# Shaping an antibody interface against ribosomal protein uL29

The starting design is an antibody Fv that sits across a mostly helical surface of uL29, a protein of the bacterial large ribosomal subunit. All structures and binding outcomes described here are computational predictions, not measurements.

Target sequence: MKAKEIRDLTTAEIEQKIKSLKEELFNLRFQLATGQLENTARIRQVRKDIARMKTIIRERELAANK

Starting design: VH: QVQLQESGAGLVKPSETLSLTCGVAGGSISRYYWSWIRQPPGKGLEWIGEIFNNGNTNYNPSLKSRVTISVDTSKSQFSLKLSSVTAADTAVYYCARAGNSPESLGALAYWGQGTLVTVSS VL: DIQMTQSPSILSASVGDRVTITCRASQSILGMLAWYQQKPGKAPTLVIYDASSLASGVPSRFSGTESGTEFTLTISSLQPDDFATYYCQQYFGKTLTFGQGTKLEIK

Here is the predicted structure of the unmutated complex.
């Protein structure tokens, strides 16, 4: 999900999306630990998406404090 | 706050089985990886293995033939058995729990204080 | 089996120094890397997880970075409490492995 698409969401929507992505990441990492996961590309993408979303939330927090 | 405590015999004879229990207090035993780690005196850390609360285990390949890890959720305990011990198995043994977030699954967030087990005739 | 190679084995430094410890994985581990601090006679404590995330209660002078298969732990201004042995650990896949450790000593 690109930064432009994320910026169109409210902070509450982004937080809900992060929660959903973290649940997916937990399941993917569990599958990796049990040897059930063959393709790890989704783990890298989910990590990147969460990081982008957290950055946007942090930018909004800093802007609101000013 | 989760607290972990190792218990068991501190002296084991060669060829016998090392047996340790980790008691878990102050938290849920569910939905975590629980690990055993050892450290020979003056040496580094060696992962022995782990168990998930559903009974699924992963073991260090170099120890796999001698290791059994089990969990008792009703007692909030998990245990280690290491068979056919030699002097090379003398170490401080730690129990540990992985973190509680997707990012920390497999990172060892909580550790027991460790217990020395000496293998001696 | 994923090997973790730490460097240096021993690092001498003074209070206030910036220090860096390196850990290299033998293959990609997708950032599934932790750093631990261990003081003599004590259990290890988690410092960094997910390559760069600070564990709860860890001072902000600690930081972690990743670049491909190379990972670093940095202490920006060394304090007396930071003299210890540091271990990296990968948690990719079914088996976990530690680096051999880095002893951080007072100069």
């Amino acid at each position: 999900m690109k930064a432009k698409e994320i910026r169109d969401l409210t902070t509450a929507e982004i937080e809900q999306k992060i929660k959903s992505l973290k649940e997916e990441l937990f399941n993917l990492r569990f599958q990796l630990a049990t040897g059930q996961l063959e393709n790890t590309a989704r783990i890298r993408q989910v990590r990147k998406d969460i990081a982008r979303m957290k950055t946007i939330i942090r930018e909004r927090e800093l802007a609101a404090n000013k | 706050q989760v607290q972990l405590q190792e218990s068991g015999a501190g002296l084991v004879k060669p060829s016998e089985t090392l047996s340790l229990t980790c008691g878990v207090a102050g938290g849920s035993i569910s939905r975590y990886y629980w690990s055993w780690i050892r450290q020979p005196p003056g040496k580094g850390l060696e992962w022995i293995g782990e168990i998930f609360n559903n009974g699924n285990t992963n073991y260090n390949p170099s120890l796999k033939s001698r290791v059994t890890i089990s969990v008792d959720t009703s007692k909030s305990q998990f245990s280690l058995k290491l068979s056919s011990v030699t002097a090379a198995d003398t170490a401080v043994y730690y129990c540990a729990r992985a973190g509680n977030s997707p990012e920390s699954l497999g990172a060892l967030a909580y550790w027991g204080q460790g217990t020395l087990v000496t293998v001696s005739s | 089996d994923i090997q973790m190679t730490q460097s240096p084995s021993i690092l001498s430094a003074s209070v206030g120094d910036r220090v860096t410890i390196t850990c290299r994985a033998s293959q990609s581990i997708l950032g599934m890397l932790a750093w631990y601090q261990q003081k003599p006679g004590k259990a290890p404590t988690l410092v960094i997880y997910d390559a760069s995330s600070l564990a709860s209660g860890v001072p902000s002078r600690f930081s972690g970075t990743e670049s491909g298969t190379e990972f670093t732990l940095t202490i920006s201004s060394l304090q007396p409490d930071d003299f210890a042995t540091y271990y990296c650990q990968q948690y990719f896949g079914k088996t976990l492995t530690f680096g051999q450790g880095t002893k951080l000593e007072i100069k």

Binder residues carry the prefix HC (heavy chain) or LC (light chain) and are numbered sequentially along each chain. Residues without a prefix belong to the target.

The heavy chain covers two target aromatics: HC R31, HC P102 and HC L105 lie against F26, while HC Y33, HC F52 and HC L105 meet F30. The light chain covers L32, T40 and I43 with nonpolar side chains and offers acidic groups to R29 and R47. Each candidate is made from, and compared with, the best design so far, called the template.

## The aromatic patch and its charged border

Candidate 1 combines HC Y33V, HC N56L, LC G31E and LC F92S, and ranks worse. In the template, HC Y33 rests on F30 and A33, and LC F92 on L32 and T40. Valine and serine are much smaller, so lost packing is a plausible cause, but the candidate cannot be placed reliably on the target.

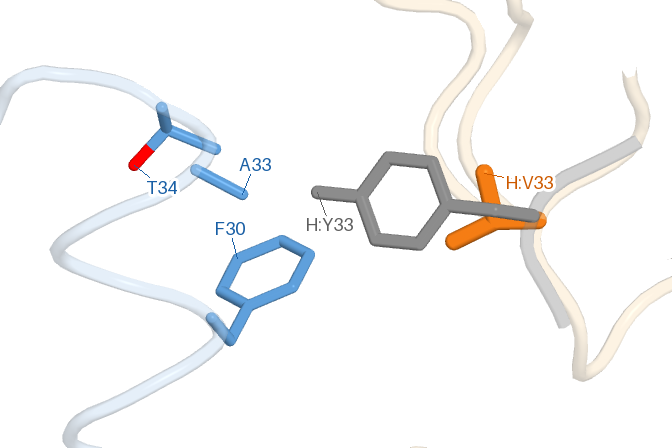
HC Y33V laid onto the template's pose, with the old side chain gray, the new one orange, and target F30, A33 and T34 blue. The close-ups each come from a single predicted structure, whose polar contacts are dashed; only those that persist from model to model count as bonds in the text.

For candidate 2, HC E103D with LC D50I, the predicted effect is negative. HC E103 forms a salt bridge with K22 in the template, and LC D50 pairs with both R29 and R47. The new arrangement is uncertain, but shortening one acid and removing the other may leave these positive charges poorly compensated.

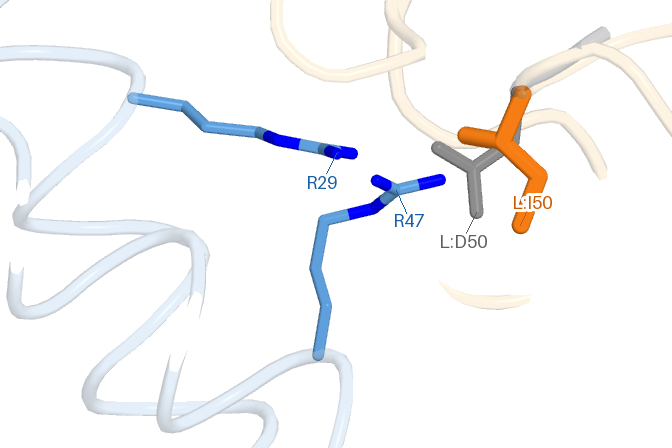
LC D50I overlaid on the template's pose, beside target R29 and R47.

Candidate 3 carries HC R31E, HC Y33N, HC F52H and LC G93L, and is inferior by the score. Two rings that flank F30 become smaller and more polar, and the side chain lying on F26 reverses its charge. Poorer burial of the target aromatics is a reasonable inference, although no dependable model confirms it.

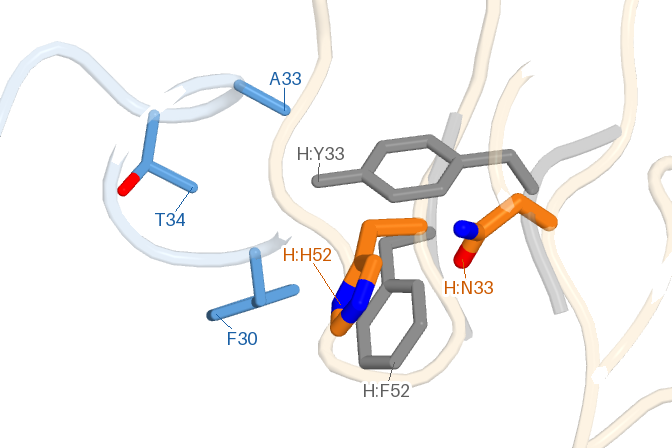
HC Y33N and HC F52H on the template's pose, with target F30, A33 and T34.

HC L105E, LC G31Q and LC F92W make up candidate 4, which is predicted to be deleterious. The template's HC L105 touches F26, R29 and F30. Glutamate could in principle pair with arginine, but burying its charge beside two phenyl rings would be costly. With the binding geometry unresolved, the light-chain mutations may be just as responsible.

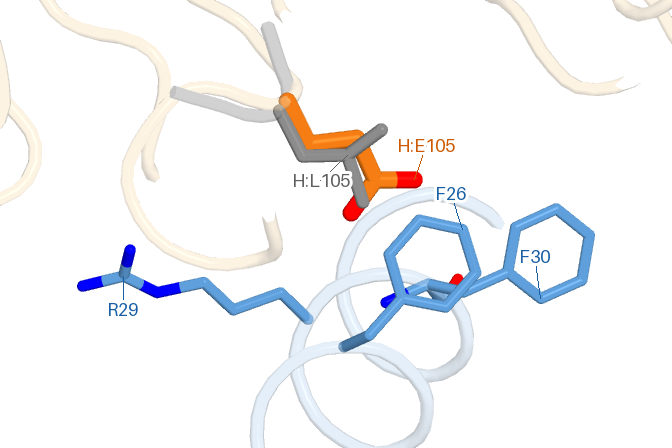
HC L105E superimposed on the template's pose, near target F26, R29 and F30.

Candidate 5 introduces HC R31G, HC L105A, LC M32L and LC K94N, and ranks below the template. It trims two side chains that cover F26, shortens the lysine lying along T34 and G35, and puts a branched residue where flexible methionine fits among R29, L32 and I43. No clear placement emerges, and these effects cannot be separated.

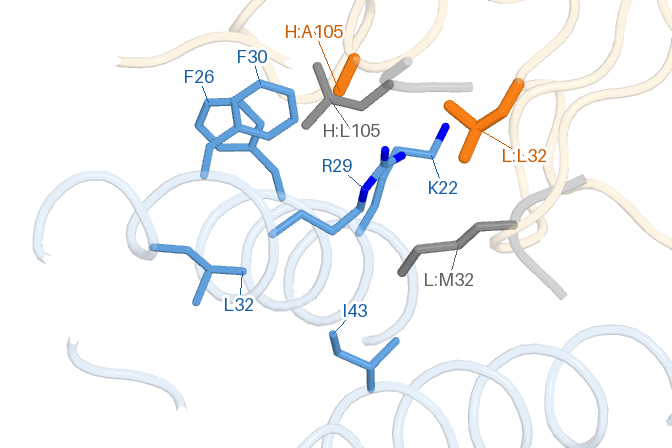
HC L105A and LC M32L with target K22, F26, R29, F30, L32 and I43.

The predicted effect of candidate 6, with HC L105R, LC L30F and LC D50E, is negative. Its contacts are uncertain, but the template suggests possible difficulties. The new arginine would sit near positively charged R29, a rigid ring replaces the leucine on T40 and I43, and the longer acid may misalign the bridges to R29 and R47.

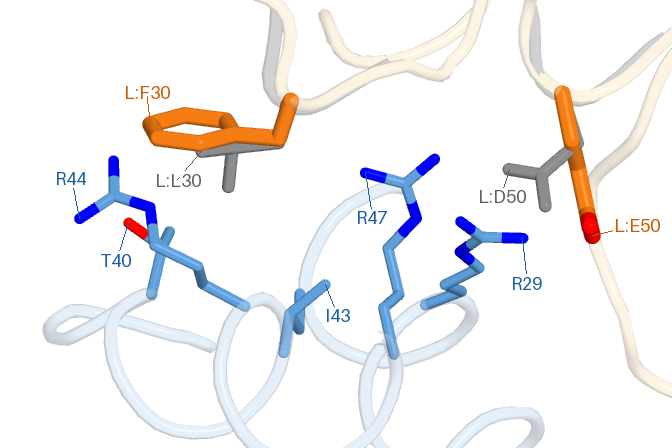
LC L30F and LC D50E laid onto the template's pose, with target R29, T40, I43, R44 and R47.

Candidate 7 joins HC Y33W, HC E103D, HC S104D and LC M32D, and ranks worse. Extra acids near R29 might look complementary, yet aspartate cannot reproduce methionine's nonpolar contact with L32 and I43. Tryptophan also needs more room beside F30. These remain chemical inferences, since the modelled complex is unreliable.

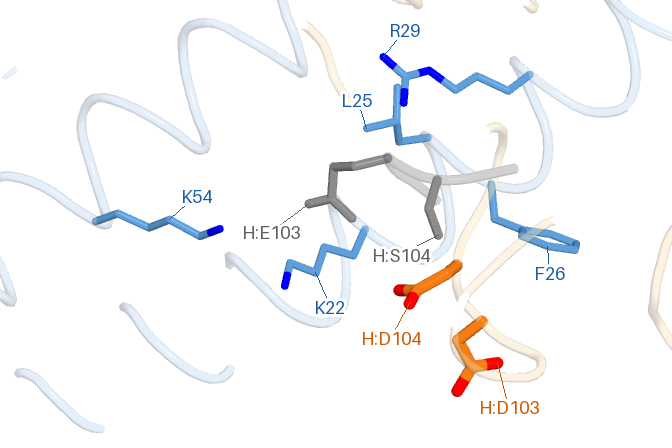
HC E103D and HC S104D on the template's pose, with target K22, L25, F26, R29 and K54.

## The loops around target F26, R29 and F30

Candidate 8, with HC F52Y, HC N56H, HC P102L and HC G106F, ranks better. Where glycine makes no steady contact, HC F106 now lies against F26, R29 and F30. HC Y52 keeps the contact with F30, and HC H56 settles against T34, which asparagine only grazes. Hydrogen bonds also appear from HC R31 to N27 and from HC S101 to E23.

There are losses too. HC L102 gives up proline's contacts with K22, L25, F26 and R29 and merely brushes K19, HC E103 loses its salt bridge, and HC L105 leaves R29 and F30. The new phenylalanine appears to take over the central packing role, although its contribution is not isolated. All four mutations enter the template.

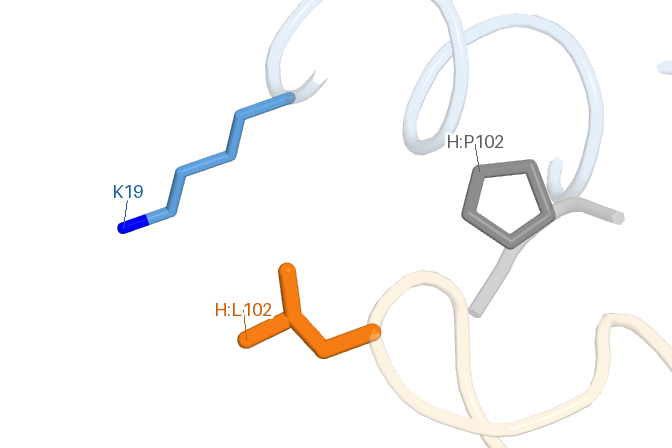
HC P102L near target K19, with the old binder laid onto the new pose.

Candidate 9 pairs HC Y33F with LC M32F and is predicted to be neutral. HC F33 keeps F30 but loses A33, while LC F32 retains R29 and I43 and exchanges target L32 for L25. A backbone hydrogen bond forms between LC G93 and R29, and the bridge from LC D50 to R47 disappears. Gains and losses seem to cancel, and the template stays unchanged.

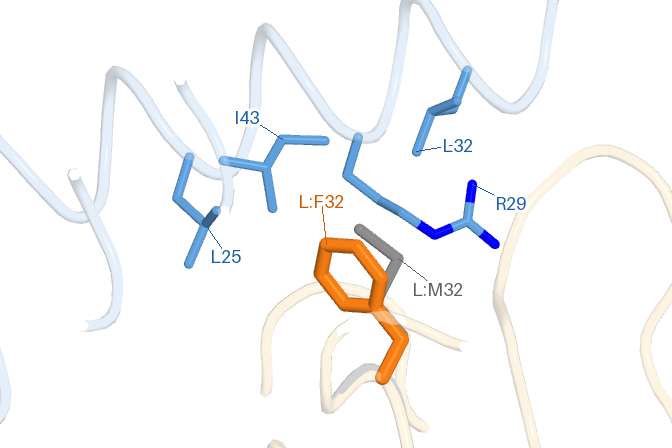
LC M32F among target L25, R29, L32 and I43.

LC L30S and LC D50Y give candidate 10, which ranks far worse. In the template, LC L30 spans T40, I43 and R44, and LC D50 pairs with R29 and R47. Serine offers little nonpolar surface and tyrosine has no negative charge, so both kinds of interaction probably suffer. The candidate has no trustworthy placement.

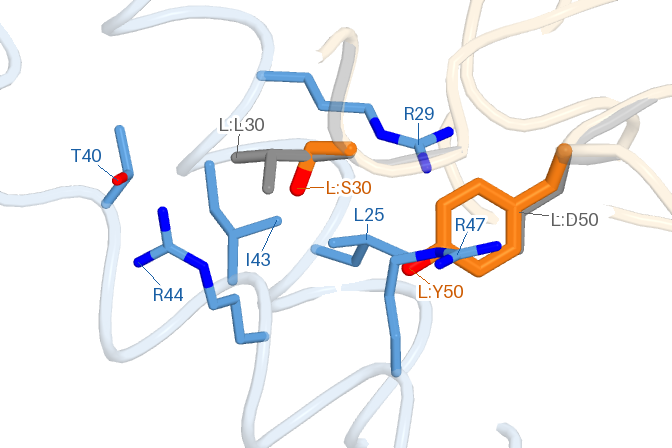
LC L30S and LC D50Y overlaid on the template's pose, with target L25, R29, T40, I43, R44 and R47.

Candidate 11 carries HC Y52F, HC H56R and HC F106P, and is greatly inferior by the score. Proline removes the aromatic ring that meets F26, R29 and F30, and it constrains the loop backbone. That is a plausible cause, but without a reliable structure the changes beside F30 and T34 cannot be excluded.

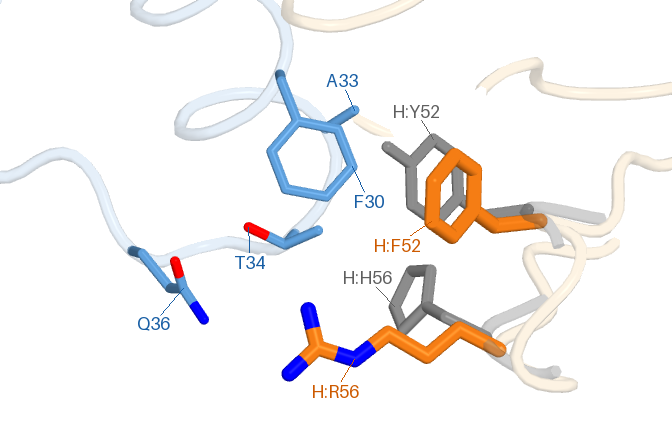
HC H56R and HC Y52F on the template's pose, with target F30, A33, T34 and Q36.

## The rim at target A33 to G35

For candidate 12, comprising HC Y52F, HC N100D, HC L105A and LC K94N, the predicted effect is strongly negative. It removes a hydroxyl near F30, adds a charge and trims a leucine near F26, and shortens a lysine that skims L32 through G35. Its own geometry is undetermined, and the template's contacts do not readily explain so large a drop.

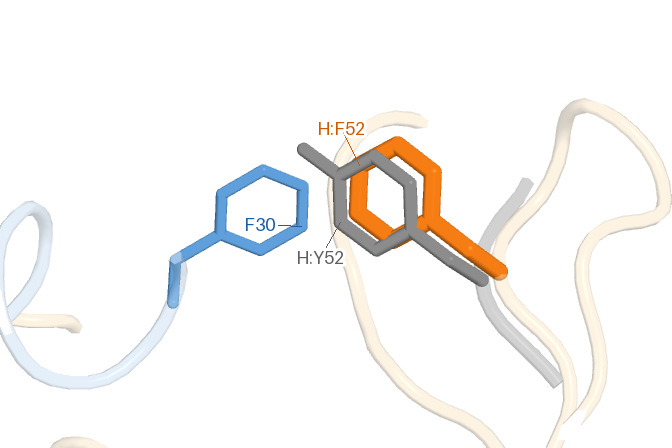
HC Y52F superimposed on the template's pose, beside target F30.

Candidate 13, with HC Y52L, HC N58K and HC G99L, is predicted to be strongly deleterious. HC N58 hydrogen-bonds to the backbone of A33 in the template, a spacing that the longer lysine may not match. One leucine replaces a ring on F30, and the other adds bulk near F26. No convincing model is available to distinguish these effects.

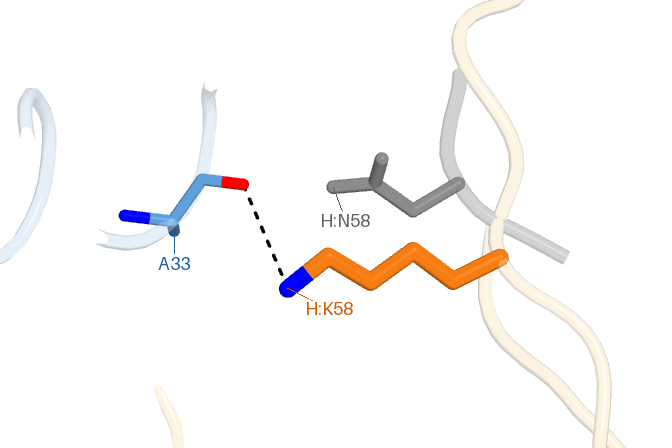
HC N58K beside target A33.

Candidate 14 combines HC Y33F with LC K94Q and is superior by the score. HC F33 holds both F30 and A33, suggesting that this packing does not need the hydroxyl. LC Q94 rests on A33, where lysine makes only glancing contact. HC F106 also reaches A33, while HC R31 loses its hydrogen bond to N27.

Both mutations are carried forward. Because HC Y33F also occurs in the neutral candidate 9, the different outcomes point to the accompanying light-chain mutations.

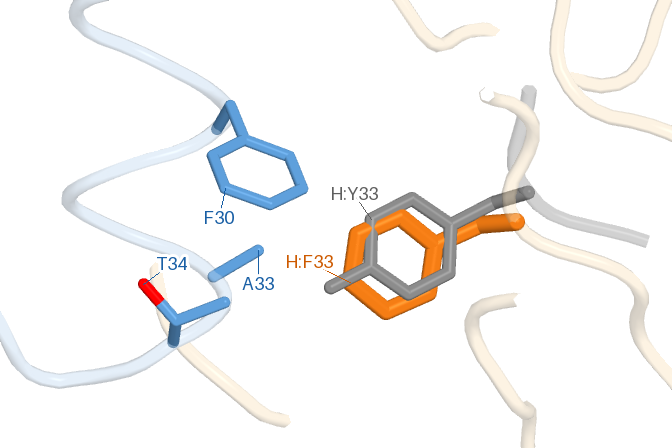
HC Y33F with target F30, A33 and T34.

## The central helix face and its flanks

HC F106Y, LC L30Y and LC G93Y form candidate 15, which ranks far below the template. A hydroxyl is added to the ring enclosed by F26, R29, F30 and A33. Bulky tyrosines also replace the leucine on T40, I43 and R44 and a glycine close to L32 and A33. Crowding or an unsatisfied buried hydroxyl could be responsible, though the new contacts cannot be established.

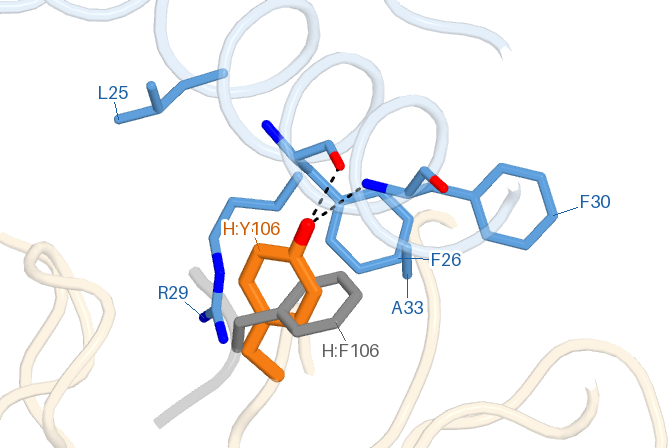
HC F106Y among target L25, F26, R29, F30 and A33.

Candidate 16 introduces HC N53Y, HC L105A and LC L96K, and is predicted to be beneficial. HC Y53 adds a ring against F30, where asparagine has no stable contact. HC A105 still touches F26 but gives up K22 and a backbone hydrogen bond to R29. LC position 96 makes no steady target contact before or after.

Nearby, HC F33 shifts from A33 to F26, HC Y52 gains A33 and T34, and HC S101 no longer packs against E23 and F26. Fuller enclosure of F30 may explain the gain. HC L105A also appears in the inferior candidates 5 and 12, a reminder that a group's outcome is no verdict on each member. All three mutations join the template.

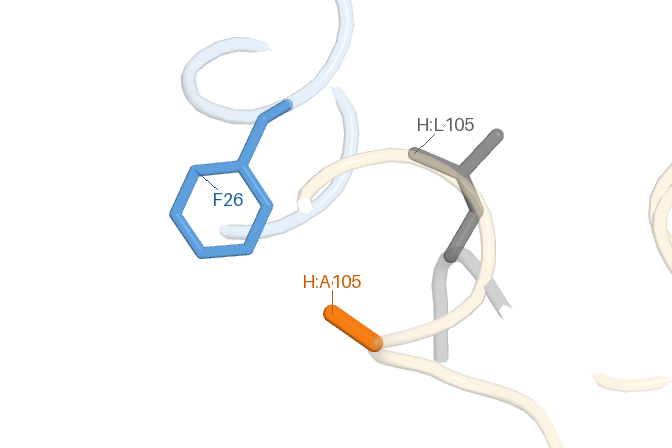
HC L105A beside target F26, with the old binder laid onto the new pose.

Candidate 17 carries HC Y53S, HC N54R, HC L102I and HC F106T, and ranks far worse. HC S53, HC R54 and HC T106 make no lasting contact, so F30 loses two aromatic partners, and F26 and R29 lose their contact with HC position 106. HC I102 touches K22 and E23 instead of E23 and F26. HC F33 returns from F26 to A33, and HC Y52 loses A33 and T34. Uncovering the aromatic patch is the likely cause.

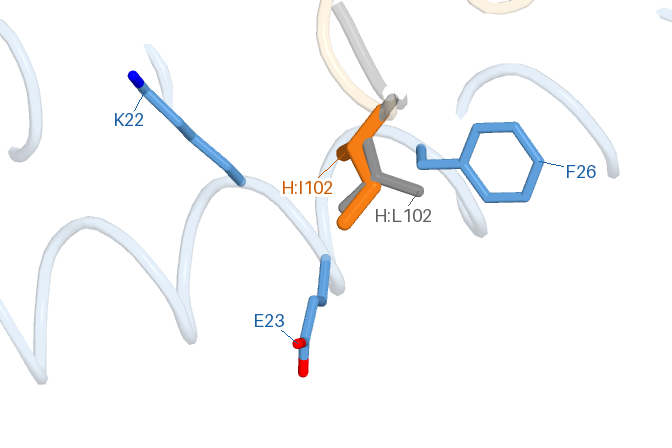
HC L102I with target K22, E23 and F26.

## The interface as a whole

The best design is candidate 16, which ranks far better than the start and has a confidently predicted interface. It carries HC Y33F, F52Y, N53Y, N56H, P102L, L105A and G106F, together with LC K94Q and L96K.

Final design: VH: QVQLQESGAGLVKPSETLSLTCGVAGGSISRYFWSWIRQPPGKGLEWIGEIYYNGHTNYNPSLKSRVTISVDTSKSQFSLKLSSVTAADTAVYYCARAGNSLESAFALAYWGQGTLVTVSS VL: DIQMTQSPSILSASVGDRVTITCRASQSILGMLAWYQQKPGKAPTLVIYDASSLASGVPSRFSGTESGTEFTLTISSLQPDDFATYYCQQYFGQTKTFGQGTKLEIK

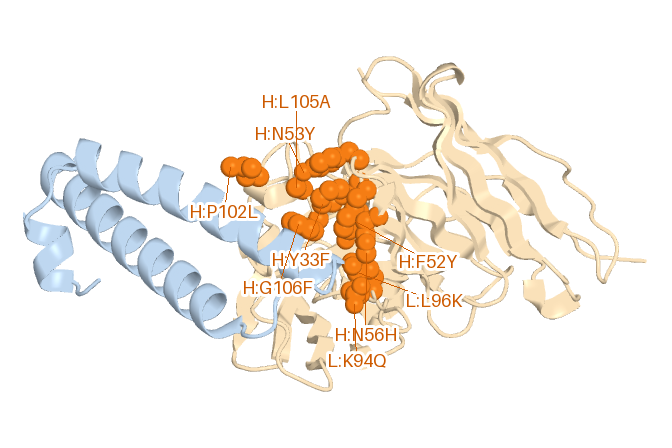
The whole final complex, with the target pale blue, the binder pale orange, and side chains that differ from the start as orange spheres.

The predictions favor an aromatic enclosure around target F26 and F30: phenylalanine at HC 33 and HC 106, and tyrosine at HC 52 and HC 53. HC L102 adds nonpolar cover on F26, and in this setting alanine suffices at HC 105. Along the A33 to G35 rim, they favor moderately sized polar residues, namely HC H56, HC N58 with its hydrogen bond to the target backbone, and LC Q94.

The favored light chain keeps nonpolar LC L30, LC M32 and LC F92 over target L32, T40 and I43. Three acids meet the target's positive charges, with HC E103 pairing with K22, LC D50 with R29, and LC E66 with R47.

Because every candidate changes several residues, the cautions apply to combinations. The predictions disfavor those that replace the central rings with small or nonaromatic side chains, put a charge at HC 105, resize or remove the acids at HC 103 and LC 50, or exchange LC L30 for serine or an aromatic residue.